The target is a response regulatory domain-containing protein from unclassified candidate division Zixibacteria.

Target sequence: MDSILIVDDEEYILELYQKELRDEGYEVKLARNNAEALKMAEKENINLVVLDIKLSGEEDGLQTLTELKKQNKDLPVILNSGYSTYKNNFQTWLADAYLVKSSNLSELKNKIHSLLSR

Starting nanobody, numbered sequentially along the chain: QVQLVESGGGSVQAGGSLRLSCAASGSLSSFDDLAWFRQAPGKGREGVAVIDDEAYYEDAVKGRFTISQDNAKNTLYLQMNSLKPEDTAMYYCAAYRKADTGNSYPTEKSFKYWGQGTQVTVSS

Structure prediction before any mutation:
Amino acid sequence: MDSILIVDDEEYILELYQKELRDEGYEVKLARNNAEALKMAEKENINLVVLDIKLSGEEDGLQTLTELKKQNKDLPVILNSGYSTYKNNFQTWLADAYLVKSSNLSELKNKIHSLLSR
Amino acid sequence: QVQLVESGGGSVQAGGSLRLSCAASGSLSSFDDLAWFRQAPGKGREGVAVIDDEAYYEDAVKGRFTISQDNAKNTLYLQMNSLKPEDTAMYYCAAYRKADTGNSYPTEKSFKYWGQGTQVTVSS
């Protein structure tokens, strides 16, 4: 069973994504900030990360992406953000995918499946 | 379908200039984003510049490099000025089409069309 880490500071996003992805058969872990995300990725068996760029009102998600890839360049990371302005920051290109945050999870679910299937 | 072929690489002393060209066999205007990447020996490949309606640059090359697109000649360019030894790398042109990827925005892995690369070597 693949384990997915969702990193977002909005509780309703965490709750929605946890429910929807558990219904798809995944184990789901939640982090609300940069420090939690990096700690969990180091200490637990995480197979994929869904990461919001803007955490706690700051752009810590870009730093989190960089650190996750430094720890394991093969760990899939999906950026899932409401902000298109970060596409101009080449740090975002380290991610395996960059999706617009949406309450409709079809594209996210498809991308998770694709990246975990190899 | 679309083939990309880079040219214009070579050896130059620090402070010099080179202009890279990327010729396409199909229409460049069919893509959402066009980009130059580079890969130095022993390092990962990194984005250098990207153009859609506007041009964007990696910080290390901003003010020195200029990406441009000539749709009439179906060619993408990278003008590289004030070259430094750290610019030494294999340079690749690449193209992204949103419809091909299922992504909202590009990442390196979402670029599906790549040239073979052209070597740029900058000596001190």

All structures and effects on binding described here are predicted by computer, and none has been measured in a laboratory.

What happens with Glu108→Trp in the binder's CDR3 loop? The glutamate meets target Trp93 through a hydrogen bond between their backbones.

Prediction: The modelled interaction gets weaker, so the starting design remains the incumbent, the best design so far. The new tryptophan keeps the backbone bond and rests against target Trp93, while binder Tyr56 gains contact with target Lys87. These added contacts do not explain the decline.

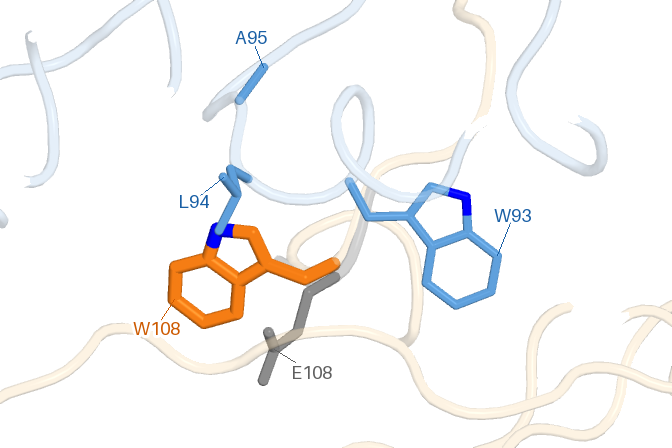
Glu108→Trp near target Trp93, Leu94 and Ala95, with the old side chain in gray, the new one in orange and target residues in blue. The close-ups each come from a single predicted structure, whose polar contacts are dashed; only those that persist from model to model count as bonds in the text.

How does Asn103→Asp, also in CDR3, fare? The asparagine lies against target Ala97 and hydrogen-bonds to target Lys111.

Prediction: This change is predicted to strengthen binding, and the candidate becomes the incumbent. Aspartate gives up the Ala97 contact but forms a salt bridge with Lys111. Placing a negative charge beside the lysine, with almost no change in size, probably accounts for the gain.

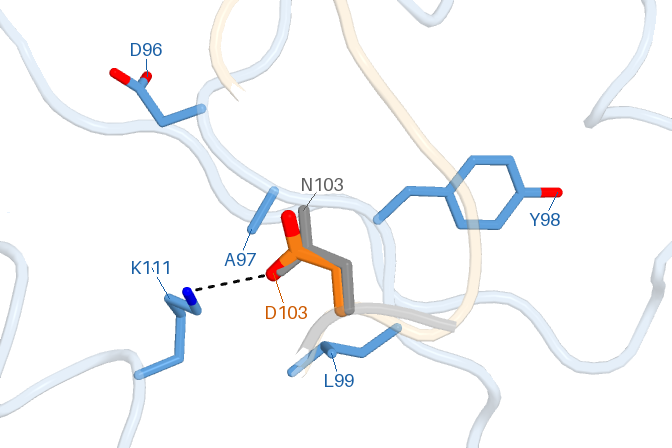
Asn103→Asp with target Ala97, Leu99 and Lys111.

What does Val50→Glu do in CDR2? The valine sits against the aromatic rings of target Phe90 and Trp93.

Prediction: It is predicted to destabilize the complex, so valine stays. Glutamate reaches the same rings, which suggests a problem of chemistry: a carboxylate is costly to remove from water, and a hydrophobic patch offers little in return.

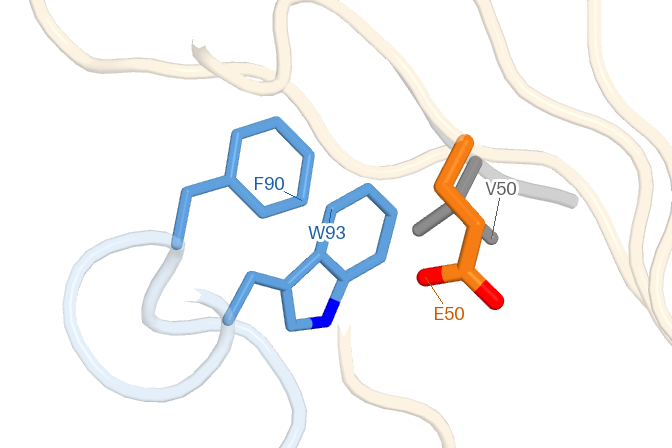
Val50→Glu beside target Phe90 and Trp93.

What follows from Glu58→Pro? This CDR2 glutamate touches target Phe90.

Prediction: The modelled interaction is essentially unchanged, and the incumbent keeps Glu58. Proline also touches Phe90, so the contact does not appear to depend on a charge.

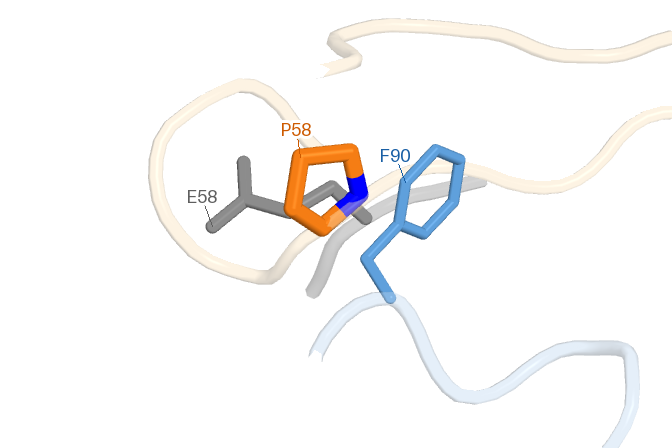
Glu58→Pro next to target Phe90.

How does the complex respond to Lys109→Pro in CDR3? The lysine lies against target Asp96 and forms a salt bridge with it, but also sits near the positive charge of target Lys69.

Prediction: Binding is expected to stay about the same, and the change is not kept. Proline still touches Asp96, with neither the salt bridge nor the repulsion. Losing an attraction and a repulsion together may roughly cancel out.

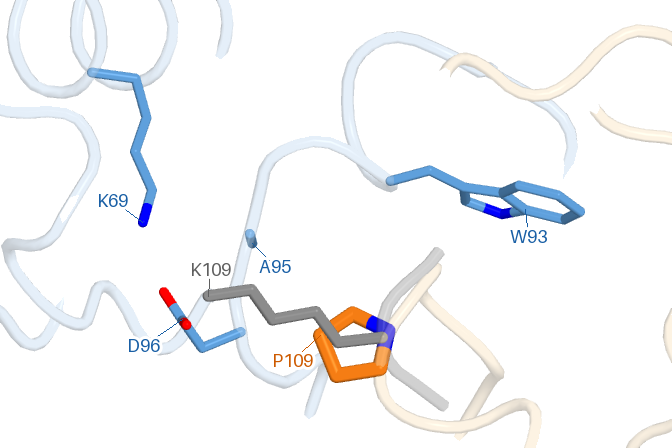
Lys109→Pro with target Lys69, Ala95 and Asp96.

What is the effect of Tyr105→Pro? This CDR3 tyrosine contacts target Ser84, Lys87, Tyr98 and Val100, and its backbone hydrogen-bonds to that of Tyr98.

Prediction: The change is predicted to weaken binding and is dropped. Proline touches only Tyr98 and loses the backbone bond. Nearby, binder Ser104 loses its own backbone bond to Tyr98 and its contact with target Leu99, and binder Thr101 loses its hydrogen bond to target Lys111. Proline is small, rigid and has no backbone NH, so it probably disturbs both the packing and the pairing of backbones.

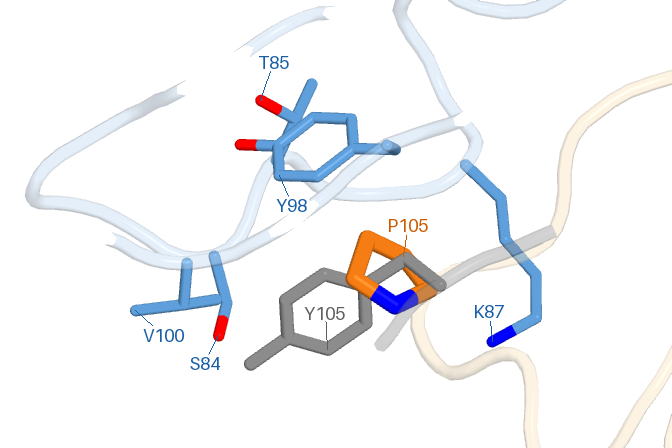
Tyr105→Pro among target Ser84, Lys87, Tyr98 and Val100.

What about Tyr105→Thr? It puts a short, hydroxyl-bearing side chain where the ring reaches target Ser84, Lys87, Tyr98 and Val100.

Prediction: The modelled interaction gets weaker, and the incumbent stands. Threonine touches target Tyr86 and Tyr98, but neither it nor binder Ser104 keeps a backbone bond to Tyr98. A new salt bridge from binder Asp33 to target Lys87 does not make up the difference. Since threonine has a backbone NH, the tyrosine side chain itself may help hold the loop in place.

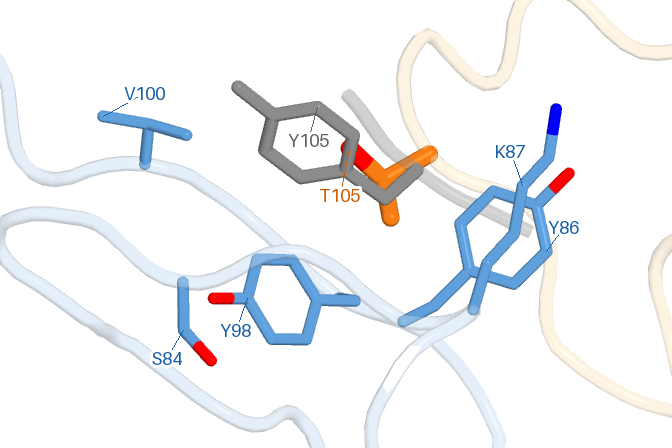
Tyr105→Thr with target Ser84, Tyr86, Lys87, Tyr98 and Val100.

How does Tyr105→His compare? A smaller, more polar ring replaces the one lying among target Ser84, Lys87, Tyr98 and Val100.

Prediction: Histidine is predicted to destabilize the complex, so tyrosine remains. It touches target Thr85, Tyr86, Lys87 and Tyr98 and hydrogen-bonds to the backbones of Tyr86 and Lys87, while binder Asp33 again pairs with Lys87. However, its backbone bond to Tyr98 is gone, and both it and binder Ser104 stop packing against target Val100. The new polar contacts seem to be worth less than tyrosine's fit.

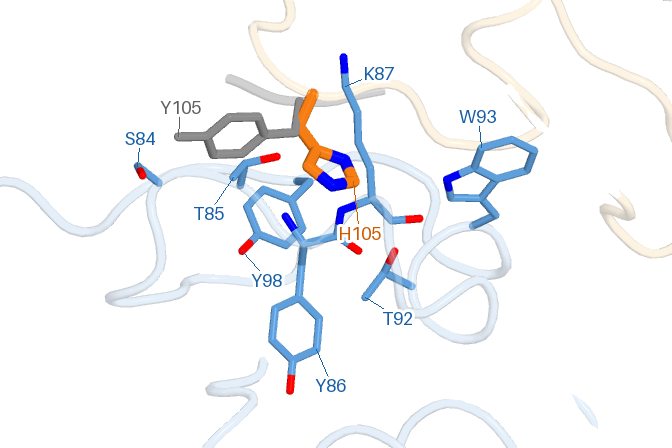
Tyr105→His near target Thr85, Tyr86, Lys87 and Tyr98.

What comes of Thr107→Asn in CDR3? The threonine nestles against target Trp93, Ala95 and Ala97 and hydrogen-bonds to the backbone of Ala95.

Prediction: This candidate is predicted to weaken binding greatly and is set aside. It yields no reliable bound structure, so new contacts cannot be assigned. A longer amide may be unable to reproduce threonine's compact pairing of a methyl group for packing with a hydroxyl for hydrogen bonding.

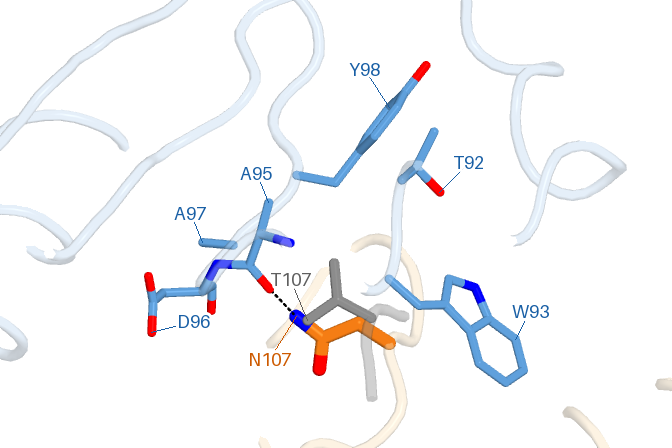
Thr107→Asn with target Trp93, Ala95 and Ala97.

And Thr107→Phe? Here an aromatic ring replaces the small side chain that meets target Trp93, Ala95 and Ala97.

Prediction: The modelled interaction gets much weaker, and threonine stays. Again the binder cannot be placed on the target with confidence. Both replacements are larger than threonine and lack its hydroxyl, which suggests a tight site with a specific hydrogen-bonding need.

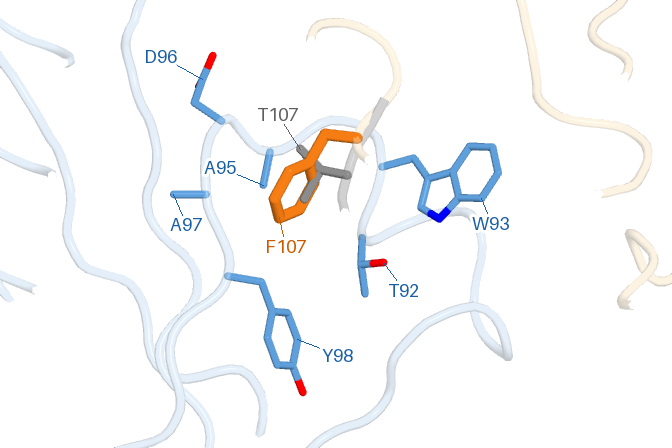
Thr107→Phe beside target Trp93, Ala95, Ala97 and Tyr98.

What do Glu108→Met, Lys109→Pro and Phe111→Val do together in CDR3? In the incumbent, Glu108 shares a backbone bond with target Trp93, Lys109 pairs with target Asp96 close to target Lys69, and Phe111 leans on Trp93.

Prediction: Together they are predicted to stabilize the complex, and all three pass into the new incumbent. Met108 keeps the backbone bond and adds packing against Trp93, Pro109 lies against target Ala95 and Asp96, and Val111 only grazes Trp93. Elsewhere, binder Asp103 reaches target Leu99, binder Tyr105 trades target Lys87 for Tyr86, and binder Tyr56 trades target Asn88 for Lys87. Binder Pro106 loses its backbone bond to Trp93.

Flexible methionine may fit this surface better than the bulky tryptophan tried earlier. Still, no single change can take the credit: Lys109→Pro was about neutral alone, and the others were not tested separately.

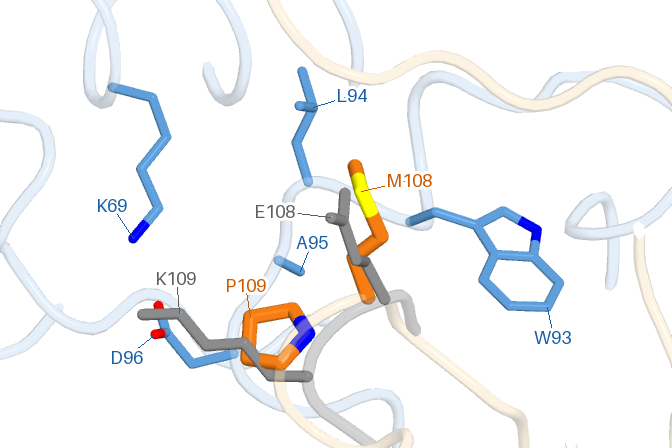
Glu108→Met and Lys109→Pro with target Lys69, Trp93, Ala95 and Asp96.

How does a candidate with Glu58→Ile, Pro106→Tyr and Met108→Leu fare? Glu58 touches target Phe90, Pro106 in CDR3 rests against target Tyr86 and Trp93, and Met108 both packs against Trp93 and bonds to its backbone.

Prediction: The combination is predicted to destabilize the complex severely, and none of it is kept. The bound arrangement is too uncertain to describe. Replacing a compact, loop-stiffening proline with tyrosine could crowd the interface, but the three effects cannot be separated.

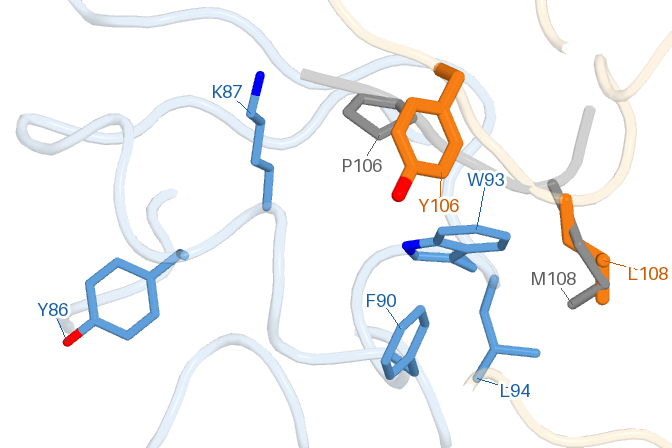
Pro106→Tyr and Met108→Leu near target Tyr86, Phe90 and Trp93.

What results from Asp52→Glu, Asp103→Ile and Tyr105→Ile? Asp52 in CDR2 forms a salt bridge with target Lys87, while Asp103 forms one with target Lys111 and touches target Leu99. Tyr105 contacts target Ser84, Tyr86, Tyr98 and Val100 and bonds to the Tyr98 backbone.

Prediction: The modelled interaction gets far weaker, leaving the incumbent in place. The binder shifts on the target and these salt bridges disappear. Glu52 finds no lasting partner, Ile103 touches Tyr98, and Ile105 only brushes target Lys87, Thr92 and Trp93. Binder Ser104 also loses its backbone bond to Tyr98. The likely cause is the joint loss of charge pairing and loop packing, with each change's share unknown.

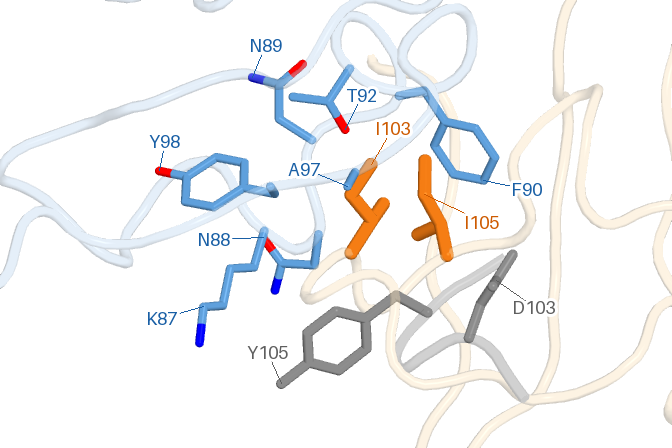
Asp103→Ile and Tyr105→Ile with target Lys87, Thr92 and Tyr98, the old binder overlaid on the new pose.

What does Tyr96→Trp do? This binder residue, near the start of CDR3, has no consistent contact with the target.

Prediction: The modelled interaction gets stronger, and this candidate takes over as the incumbent. Tryptophan makes no consistent target contact either, so direct contacts do not explain the gain. The larger ring might support the loop's shape from within the binder.

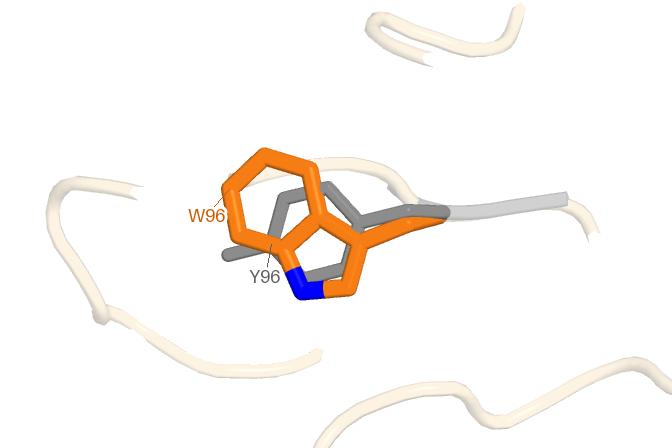
Tyr96→Trp, with no target residue near enough to be drawn.

What is the outcome of Tyr56→Met in CDR2? The tyrosine lies against target Lys87.

Prediction: Methionine is predicted to weaken binding and is not adopted. It leaves Lys87 and makes only glancing contact with target Asn89 and Phe90. Binder Val50 also loses touch with target Lys87 and Trp93, and binder Asp33 stops packing against target Tyr86. A flat ring may support the lysine's long side chain better and help keep neighbouring residues seated.

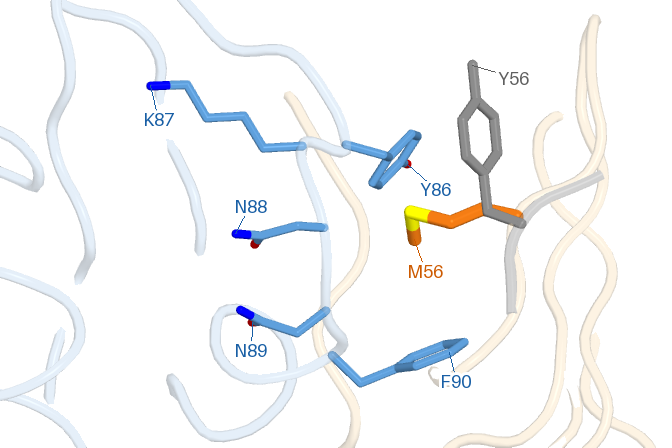
Tyr56→Met beside target Lys87, Asn89 and Phe90.

How does Tyr105→Asn affect the incumbent? The tyrosine touches target Ser84, Tyr86, Tyr98 and Val100 and shares a backbone bond with Tyr98.

Prediction: The change is predicted to weaken binding sharply, and tyrosine is retained. Asparagine hydrogen-bonds to target Thr85 and touches Tyr98, but loses the other packing and the backbone bond. Binder Asp33 leaves Tyr86 for a salt bridge with target Lys87, and binder Asp103 loses target Leu99. As with the other replacements here, a smaller side chain apparently cannot cover the surface that tyrosine does.

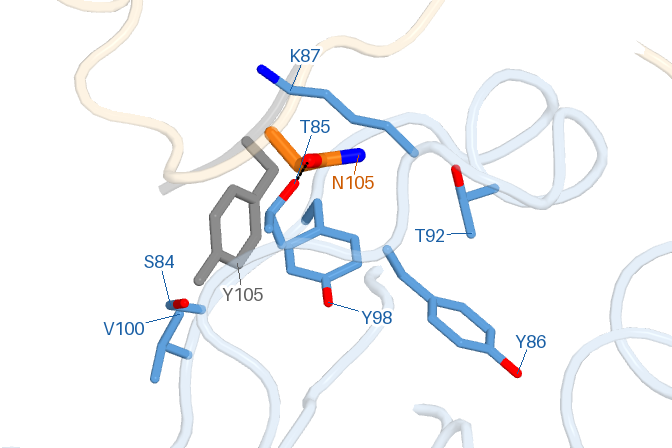
Tyr105→Asn among target Ser84, Thr85, Tyr86, Tyr98 and Val100.

The best design overall carries Tyr96→Trp, Asn103→Asp, Glu108→Met, Lys109→Pro and Phe111→Val. Its modelled interaction is much stronger than that of the starting nanobody, and its interface is predicted with confidence.

Final sequence: QVQLVESGGGSVQAGGSLRLSCAASGSLSSFDDLAWFRQAPGKGREGVAVIDDEAYYEDAVKGRFTISQDNAKNTLYLQMNSLKPEDTAMYYCAAWRKADTGDSYPTMPSVKYWGQGTQVTVSS

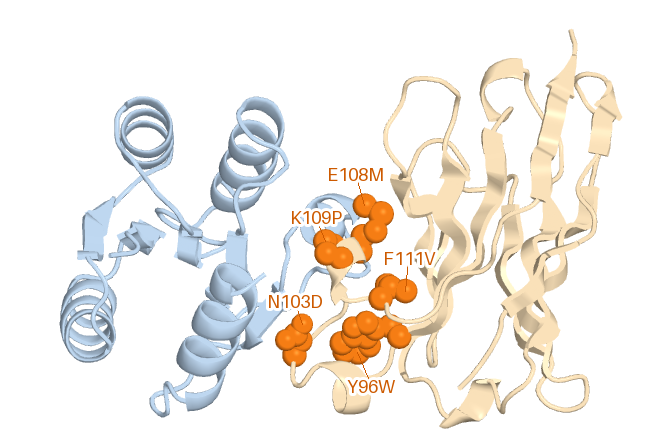
The whole final complex, with the target in pale blue, the binder in pale orange and side chains that differ from the start as orange spheres.

Against this target, the predictions favor a CDR3 that pairs its backbone with target Tyr98 through binder Ser104 and Tyr105, and with target Trp93 through binder residue 108. Along that loop, they favor aspartate at 103 facing target Lys111, tyrosine's broad ring at 105, and a small, hydroxyl-bearing threonine at 107 beside target Ala95. Nonpolar Met108, Pro109 and Val111 in the binder are favored as a set, and tryptophan is preferred at binder position 96 despite having no lasting target contact.

In CDR2, the favored design places hydrophobic Val50 against target Phe90 and Trp93, and meets target Lys87 with acidic Asp52 and aromatic Tyr56. Binder position 58 tolerates proline as well as glutamate. The predictions argue against a negative charge at binder position 50, methionine at 56, smaller residues at 105, larger ones at 107 and tryptophan at 108. They also suggest caution in replacing binder Asp52 or Pro106, although each was changed only in combination with other residues.